User: The target is fluoroacetyl-CoA thioesterase from Acidobacteriota.

Target sequence: MSLAPGLTLTLEAPAAPRESAAAVASGALEVFSTPSLVARFEAACLQVVQPHLPGGSTTVGIEVAVKHLKATSIGQPVRCTATVTAVAGRRITFAGELWDAEGRIGEGTHTRMVVDAAAFLARLSR

Starting minibinder: DIPEEIIEAFEEKSDQFYEEFKKGETVKFSFYIGGGNYTIAFNDPRQFPAVANFIFSELSDASDVSEEELEDFRDRFERLFDDFLRRLRR

Predicted structure:
């Protein structure tokens, strides 16, 4: 398959202590945090397209929108499926679904831009 | 040790993965680190670098595997991946 809508990747790993709201300072509780839900989704989006890019290229995130629908205990499996929904030039759009052992915990959309890694970093200068 | 167990798990399932891709099915690979279960499911064999990246990242984060063991794992998994791709192209 080429880089096109329908390309998908699912990653599942236990919710780690470092991903808790307390650990990332986004809340007081030892539960899987919303920032970590976002990080899981972005990681899946990065990984689903990276093998289909020219050498030296990667993607950078420019927008993410998620709903965190249910709380998940640390140690429970968290599963994230990222699917490419559109490819328009350097812009790639994704849909995401996230689950724990009990059901659906999140959903979202994400947009990434294809960049040449060295050129991108050089333009930030210094 | 954990990196060896992951390599063996992939090798054990490689014929199954081959048949699943031939049928147009989603391939699912599962492995364990420190009692935790990790799974990656993908529908394009070109996504094997993503499989390797996921495993490497989780080994780095969830285990006390040495830098030398991680490097050896990467080399061995890349060879398995390349051999698997050649098989699919035939």

Expert: All structures and binding effects here are computed predictions, not experimental measurements.

User: In the binder, Tyr38 rests on target Ala13 and Pro14, Ile40 on target Leu9 and Leu11, and Arg46 touches target His52 while hydrogen-bonding to the target Met1 backbone. Is Y38F+I40E+R46H harmful or helpful to the complex?

Expert: Predicted to be very harmful, so the starting design remains the incumbent. The mutant has no reliable bound arrangement. Putting a charged glutamate against two leucines is a plausible cause, though the mutations are not separated.

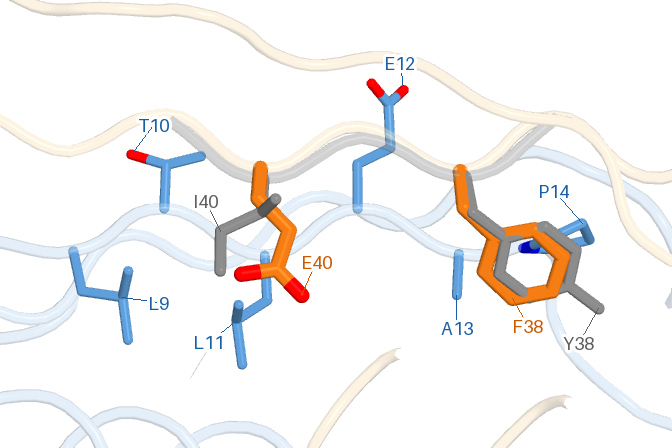
Y38F and I40E near target Leu9, Leu11, Ala13 and Pro14, with old side chains gray, new ones orange and target residues blue. In every panel, a dashed line is a polar contact in that particular model; the text counts only contacts that most of the models share.

User: Binder Thr39 and Ala41 pair backbone to backbone with target Glu12 and Thr10, and binder Gln47 hydrogen-bonds to the target Thr8 backbone. What happens to binding with T39A+A41Y+Q47L?

Expert: Predicted binding increases, and this mutant becomes the incumbent. The strand pairing survives, while Ala39 now nestles against target Glu12, Tyr41 against target Thr10 and Arg79, and Leu47 against target Val48 and Pro51. The added packing probably outweighs the lost hydrogen bond.

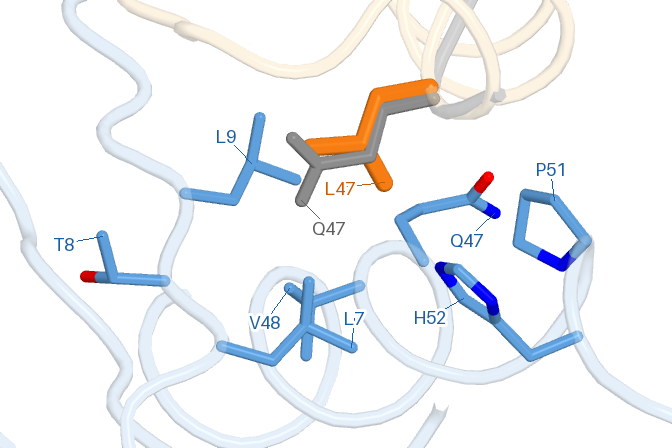
Binder Q47L beside target Thr8, Val48 and Pro51.

User: Binder Arg46 touches target His52, and binder Ala50 touches target Gln47. What is the expected outcome of R46P+A50G?

Expert: Probably greatly diminished binding, with no dependable placement on the target. Both positions lie in the binder's second helix, which proline and flexible glycine may destabilize.

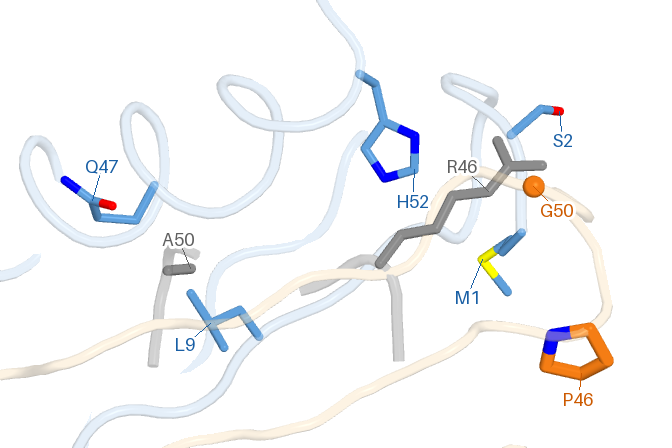
R46P+A50G overlaid on the incumbent's pose, near target Gln47 and His52.

User: Lys13, in the binder's first helix, has no lasting target contact, while Leu47 meets target Val48 and Pro51. Is K13N+L47M expected to enhance or reduce affinity?

Expert: Expected to reduce it. Met47 touches target Leu7 and Val48, but both it and binder Pro49 lose target Pro51. Branched leucine may fit better, although an effect of Asn13 on the binder's fold is also possible.

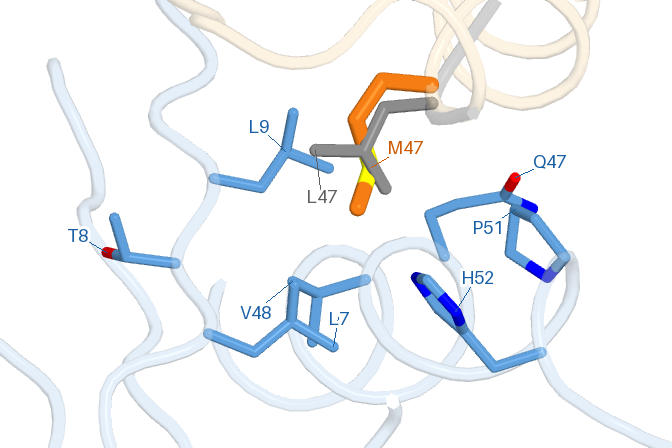
L47M among target Leu7, Val48 and Pro51.

User: Binder Ile40 lies against target Leu9 and Leu11, and the binder's loop residue Asn43 has no steady partner. Does I40V+N43K harm or help?

Expert: It is predicted to help, making this the new incumbent. Val40 keeps only target Leu11, binder Leu47 picks up target Leu9, and Lys43 makes no persistent contact. The smaller valine may let the binder's strand and helix share this hydrophobic patch, though Lys43 could contribute.

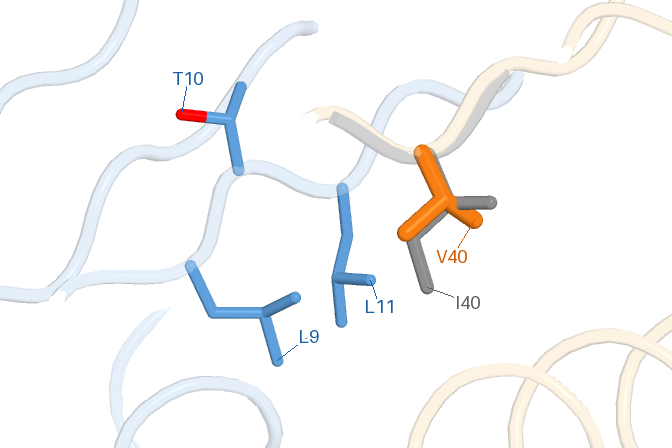
I40V beside target Leu9, Thr10 and Leu11.

User: On the binder's pairing strand, Asn37 grazes target Glu12, Ala13 and Pro14, and Phe42 grazes target Leu9. What happens with N37S+F42L?

Expert: Predicted binding stays about level, and the incumbent is kept. Ser37 and Leu42 remain just as peripheral, which may explain the tolerance. Binder Leu47 also reaches target Leu7, without evident benefit.

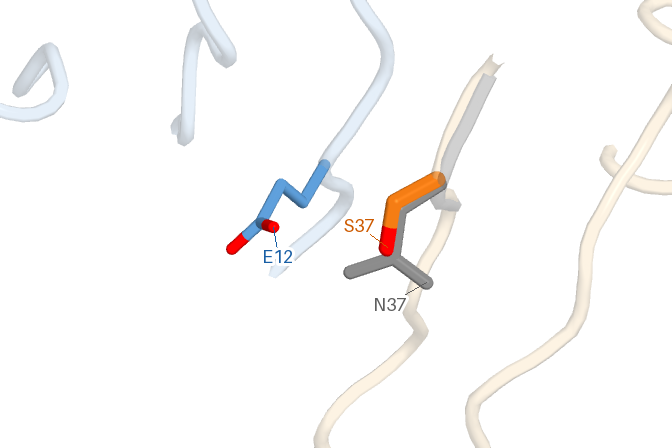
N37S near target Glu12.

User: Binder Tyr41 lies on target Thr10 and Arg79 and hydrogen-bonds to target Glu12. Arg46 touches target His52, and Phe54 covers target Leu11. What outcome is expected for Y41K+R46H+F54Y?

Expert: Probably much weaker binding. Lys41 retains only target Thr10, His46 trades target His52 for a bond to the target Met1 backbone, and Tyr54 adds a bond to the target Glu12 backbone. Binder Asn53 loses its hydrogen bond to target Gln47. Replacing an aromatic ring with a positive charge near target Arg79 may account for part of the cost.

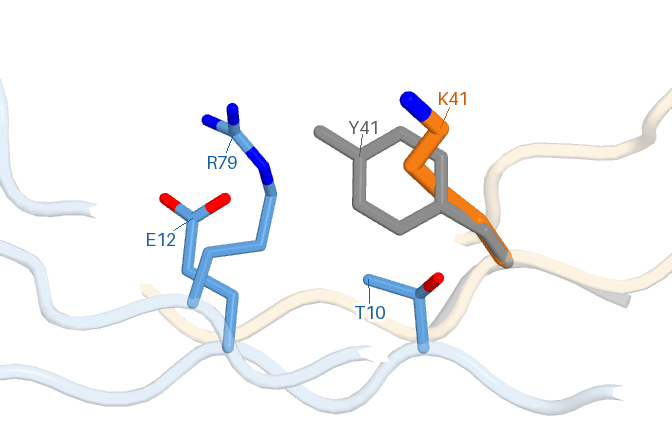
Y41K beside target Thr10, Glu12 and Arg79.

User: The binder's loop residue Asp44 touches target Met1, and Phe54 sits on target Leu11. Should D44E+F54Y enhance or reduce affinity?

Expert: It is expected to reduce it. Both residues keep their partners and add hydrogen bonds to the target backbone, at Met1 and Glu12 respectively, but binder Leu47 loses target Leu9. The new bonds may not repay the lost packing and the cost of stripping water from polar groups.

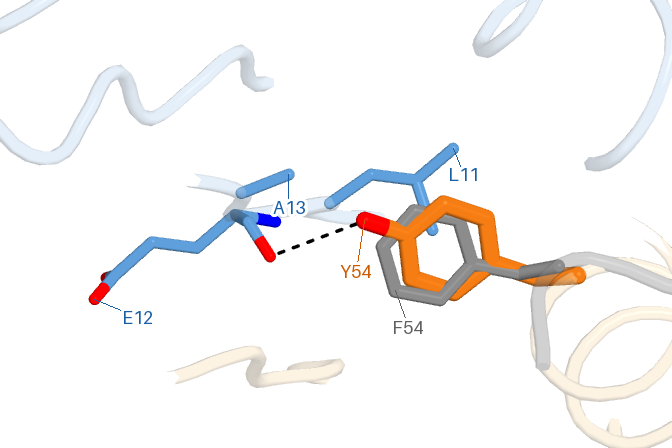
F54Y near target Leu11, Glu12 and Ala13.

User: Binder Ala39 pairs with target Glu12, Phe54 contacts target Leu11, and Asp61 forms a salt bridge with target Arg18. Is A39N+F54Y+D61Q harmful or helpful?

Expert: Very harmful, by prediction. Asn39 adds a hydrogen bond to target Glu12, Tyr54 stays on target Leu11, and binder Ala50 gains target Pro51. However, Gln61 offers target Arg18 only a hydrogen bond, binder Leu47 loses target Leu9, and binder Asn53 loses its bond to target Gln47. The missing charge pair and a shifted helix may both matter.

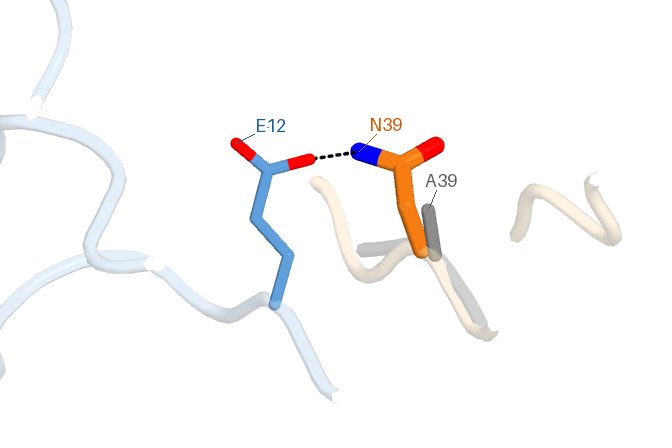
A39N beside target Glu12.

User: Binder Arg46 leans on target His52, and Ala50 on target Gln47. If I introduce R46Y+A50R, what happens to binding?

Expert: Modelled binding decreases. Tyr46 only brushes target Met1 and Pro51. Arg50 hydrogen-bonds to target Gln47 and spreads onto target Gln50 and Pro51, but binder Pro49 loses target Pro51 and binder Asn53 loses its hydrogen bond. The long arginine may displace its neighbours.

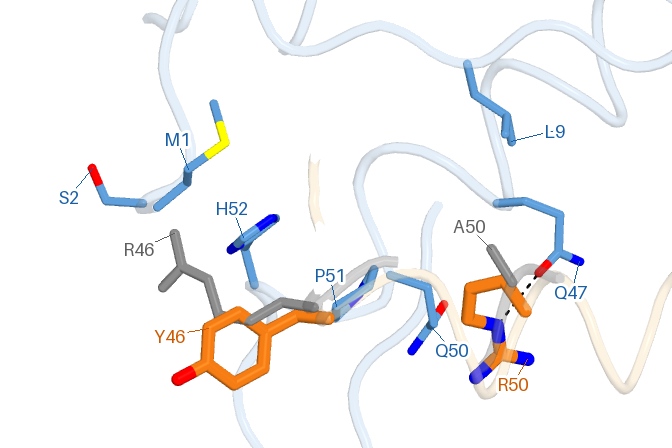
R46Y+A50R near target Met1, Gln47, Gln50, Pro51 and His52.

User: With binder Ala50 on target Gln47 and Phe54 on target Leu11, what is expected of A50I+F54Y?

Expert: Probably sharply diminished binding. Ile50 contacts target Gln47, Gln50 and Pro51, and Tyr54 keeps target Leu11, yet the same binder Pro49 and Asn53 interactions disappear. This suggests that bulk at position 50 unseats the helix, with Tyr54 possibly adding to the penalty.

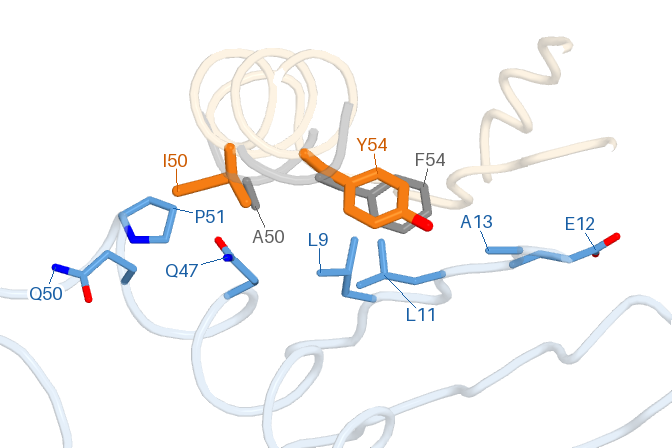
A50I+F54Y near target Leu11, Gln47, Gln50 and Pro51.

User: Binder Ala39 touches target Glu12, and Tyr41 engages target Thr10, Glu12 and Arg79. Is A39K+Y41W expected to be affinity-enhancing or affinity-reducing?

Expert: Expected to be neither, so the incumbent stays. Lys39 forms a salt bridge with target Glu12, while Trp41 covers tyrosine's partners without its hydrogen bond to that glutamate. The gain and loss may cancel, or a large aromatic ring may supply most of what is needed.

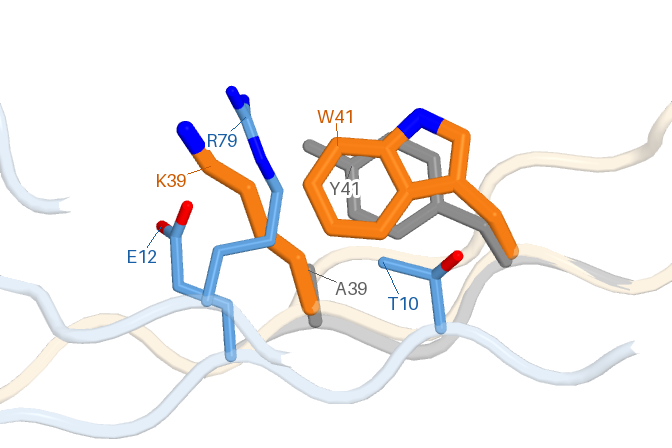
A39K+Y41W beside target Thr10, Glu12 and Arg79.

User: Binder Leu47 fits against target Leu9, Val48 and Pro51, and Phe54 against target Leu11. Would L47F+F54E harm or help the complex?

Expert: It is predicted to do great harm. Phe47 exchanges target Pro51 for Leu7, and Glu54 leaves target Leu11 to hydrogen-bond with target Gln47. Binder Pro49, Ala50 and Asn53 lose contacts, although Tyr41 and Asp44 gain some. Replacing a hydrophobic ring with a charge probably hurts, and the bulkier Phe47 may too.

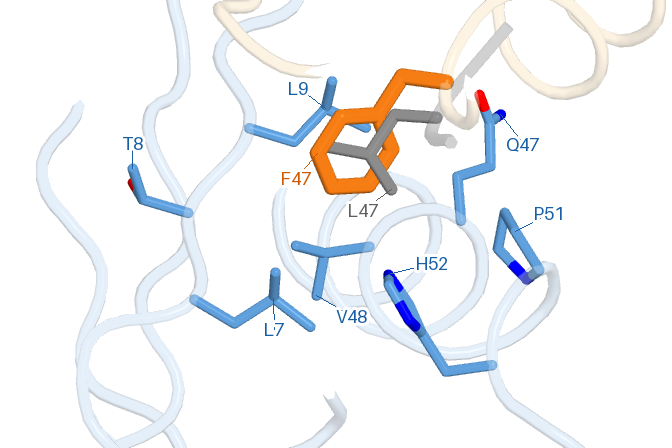
L47F among target Leu7, Leu9, Val48 and Pro51.

User: Binder Tyr41 meets target Thr10, Glu12 and Arg79, Ala50 meets target Gln47, and Phe54 meets target Leu11. What happens with Y41F+A50K+F54H?

Expert: Predicted binding falls steeply. No trustworthy pose emerges, so contacts cannot explain it. Removing tyrosine's hydroxyl, enlarging position 50 and making position 54 more polar could each contribute.

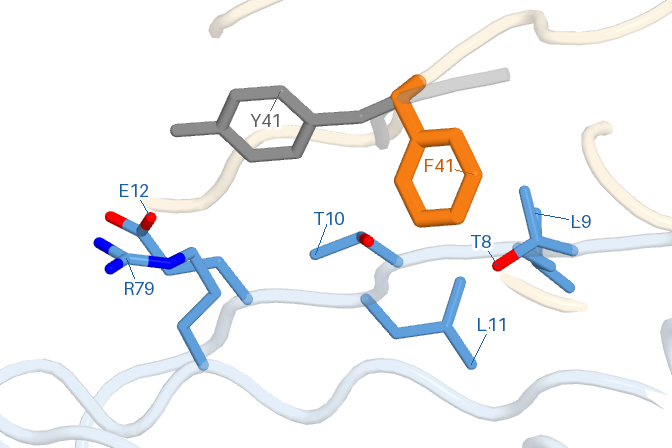
Y41F overlaid on the incumbent's pose, near target Thr10, Glu12 and Arg79.

User: Binder Leu47 spans target Leu9, Val48 and Pro51, while Phe54 rests on target Leu11. What is the expected outcome of L47A+F54W?

Expert: Probably diminished binding. Ala47 holds no steady contact, while Trp54 touches target Leu11 and Glu12. Binder Ala50 takes over target Pro51 from binder Pro49, and binder Asn53 loses its hydrogen bond. Alanine is likely too short for the patch that leucine fills.

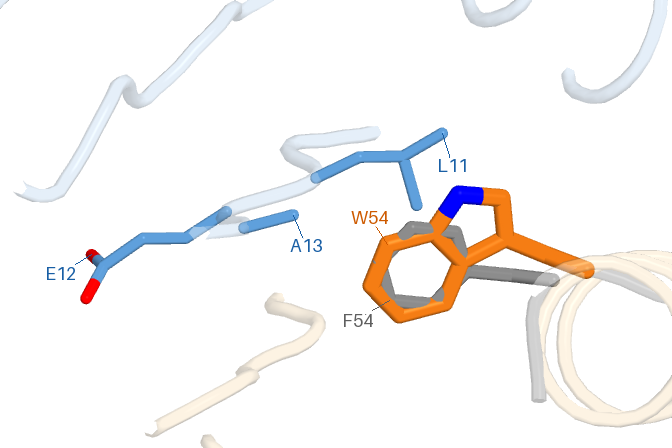
F54W near target Leu11, Glu12 and Ala13.

User: Tyr32, in the binder's first strand, and Phe77, in its third helix, have no consistent target contact. Should Y32E+F77M enhance or reduce affinity?

Expert: It is expected to enhance it, and this mutant becomes the incumbent. Neither new residue steadily touches the target, so the contacts do not explain the gain. An indirect effect through the binder's fold is possible.

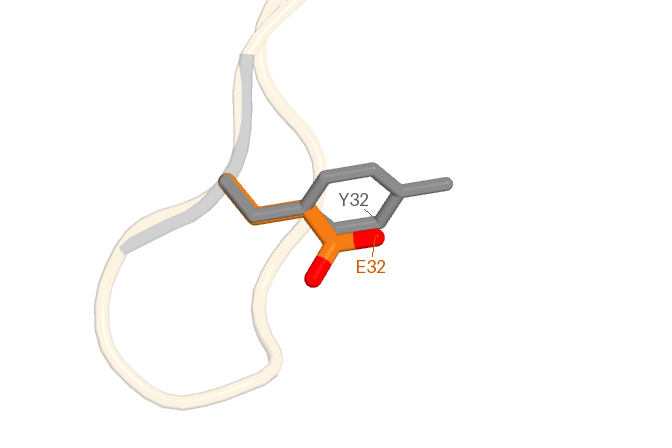
Y32E, with no target residue close enough to draw.

User: Binder Tyr38 lies on target Ala13 and Pro14, Ala39 on target Glu12, and Tyr41 engages target Thr10, Glu12 and Arg79. Is Y38F+A39H+Y41Q harmful or helpful?

Expert: Predicted to be harmful. Phe38 and His39 preserve the earlier contacts, but Gln41 keeps only target Thr10. Losing the ring against target Arg79 is a likely contributor, as in the Lys41 mutant.

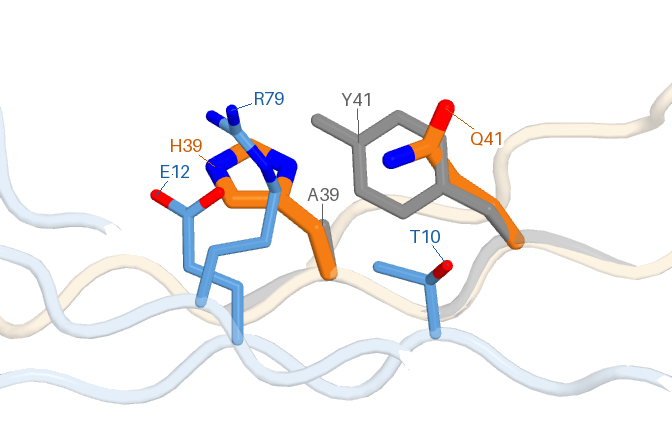
A39H and Y41Q beside target Thr10, Glu12 and Arg79.

User: Which design is best overall?

Expert: The incumbent carrying Y32E+T39A+I40V+A41Y+N43K+Q47L+F77M. It is predicted to be far better than the start, with a confidently modelled interface.

Final sequence: DIPEEIIEAFEEKSDQFYEEFKKGETVKFSFEIGGGNYAVYFKDPRLFPAVANFIFSELSDASDVSEEELEDFRDRMERLFDDFLRRLRR

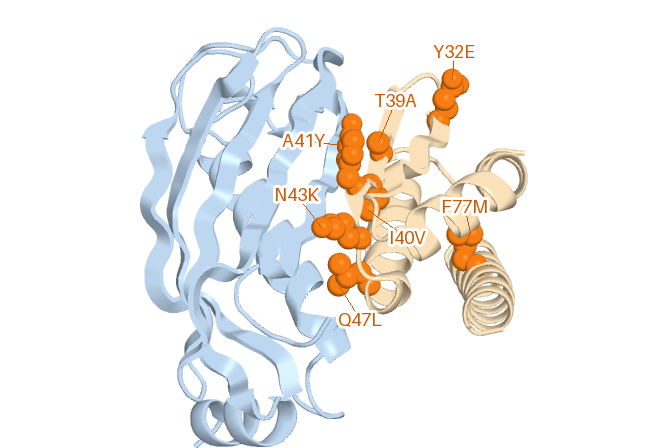
The final complex, with the target pale blue, the binder pale orange and side chains that differ from the start as orange spheres.

User: What does this target want from a binder?

Expert: The predictions favor a strand and a helix working together, though every mutant combines mutations, so preferences at single positions are inferred.

On the strand, binder positions 39 and 41 pair with the backbone of target Glu12 and Thr10. Alanine suffices at 39, valine at 40 suits target Leu11, and tyrosine or tryptophan at 41 reaches target Arg79. An aromatic ring at 38 covers target Ala13 and Pro14.

On the helix, the predictions favor Leu47 against target Leu9, Val48 and Pro51, small Ala50 against target Gln47, and Phe54 against target Leu11. Binder Pro49 on target Pro51 and binder Asn53 bonded to target Gln47 appear to mark a well-seated helix. At the edges, binder Asp44 and Arg46 hold target Met1, Arg46 also meets target His52, and acidic Asp61 pairs with target Arg18.

The predictions disfavor charge at binder position 40, nonaromatic residues at 41, helix breakers at 46 and 50, bulk at 50 and more polar residues at 54. Extra hydrogen bonds do not appear to make up for disturbed hydrophobic packing.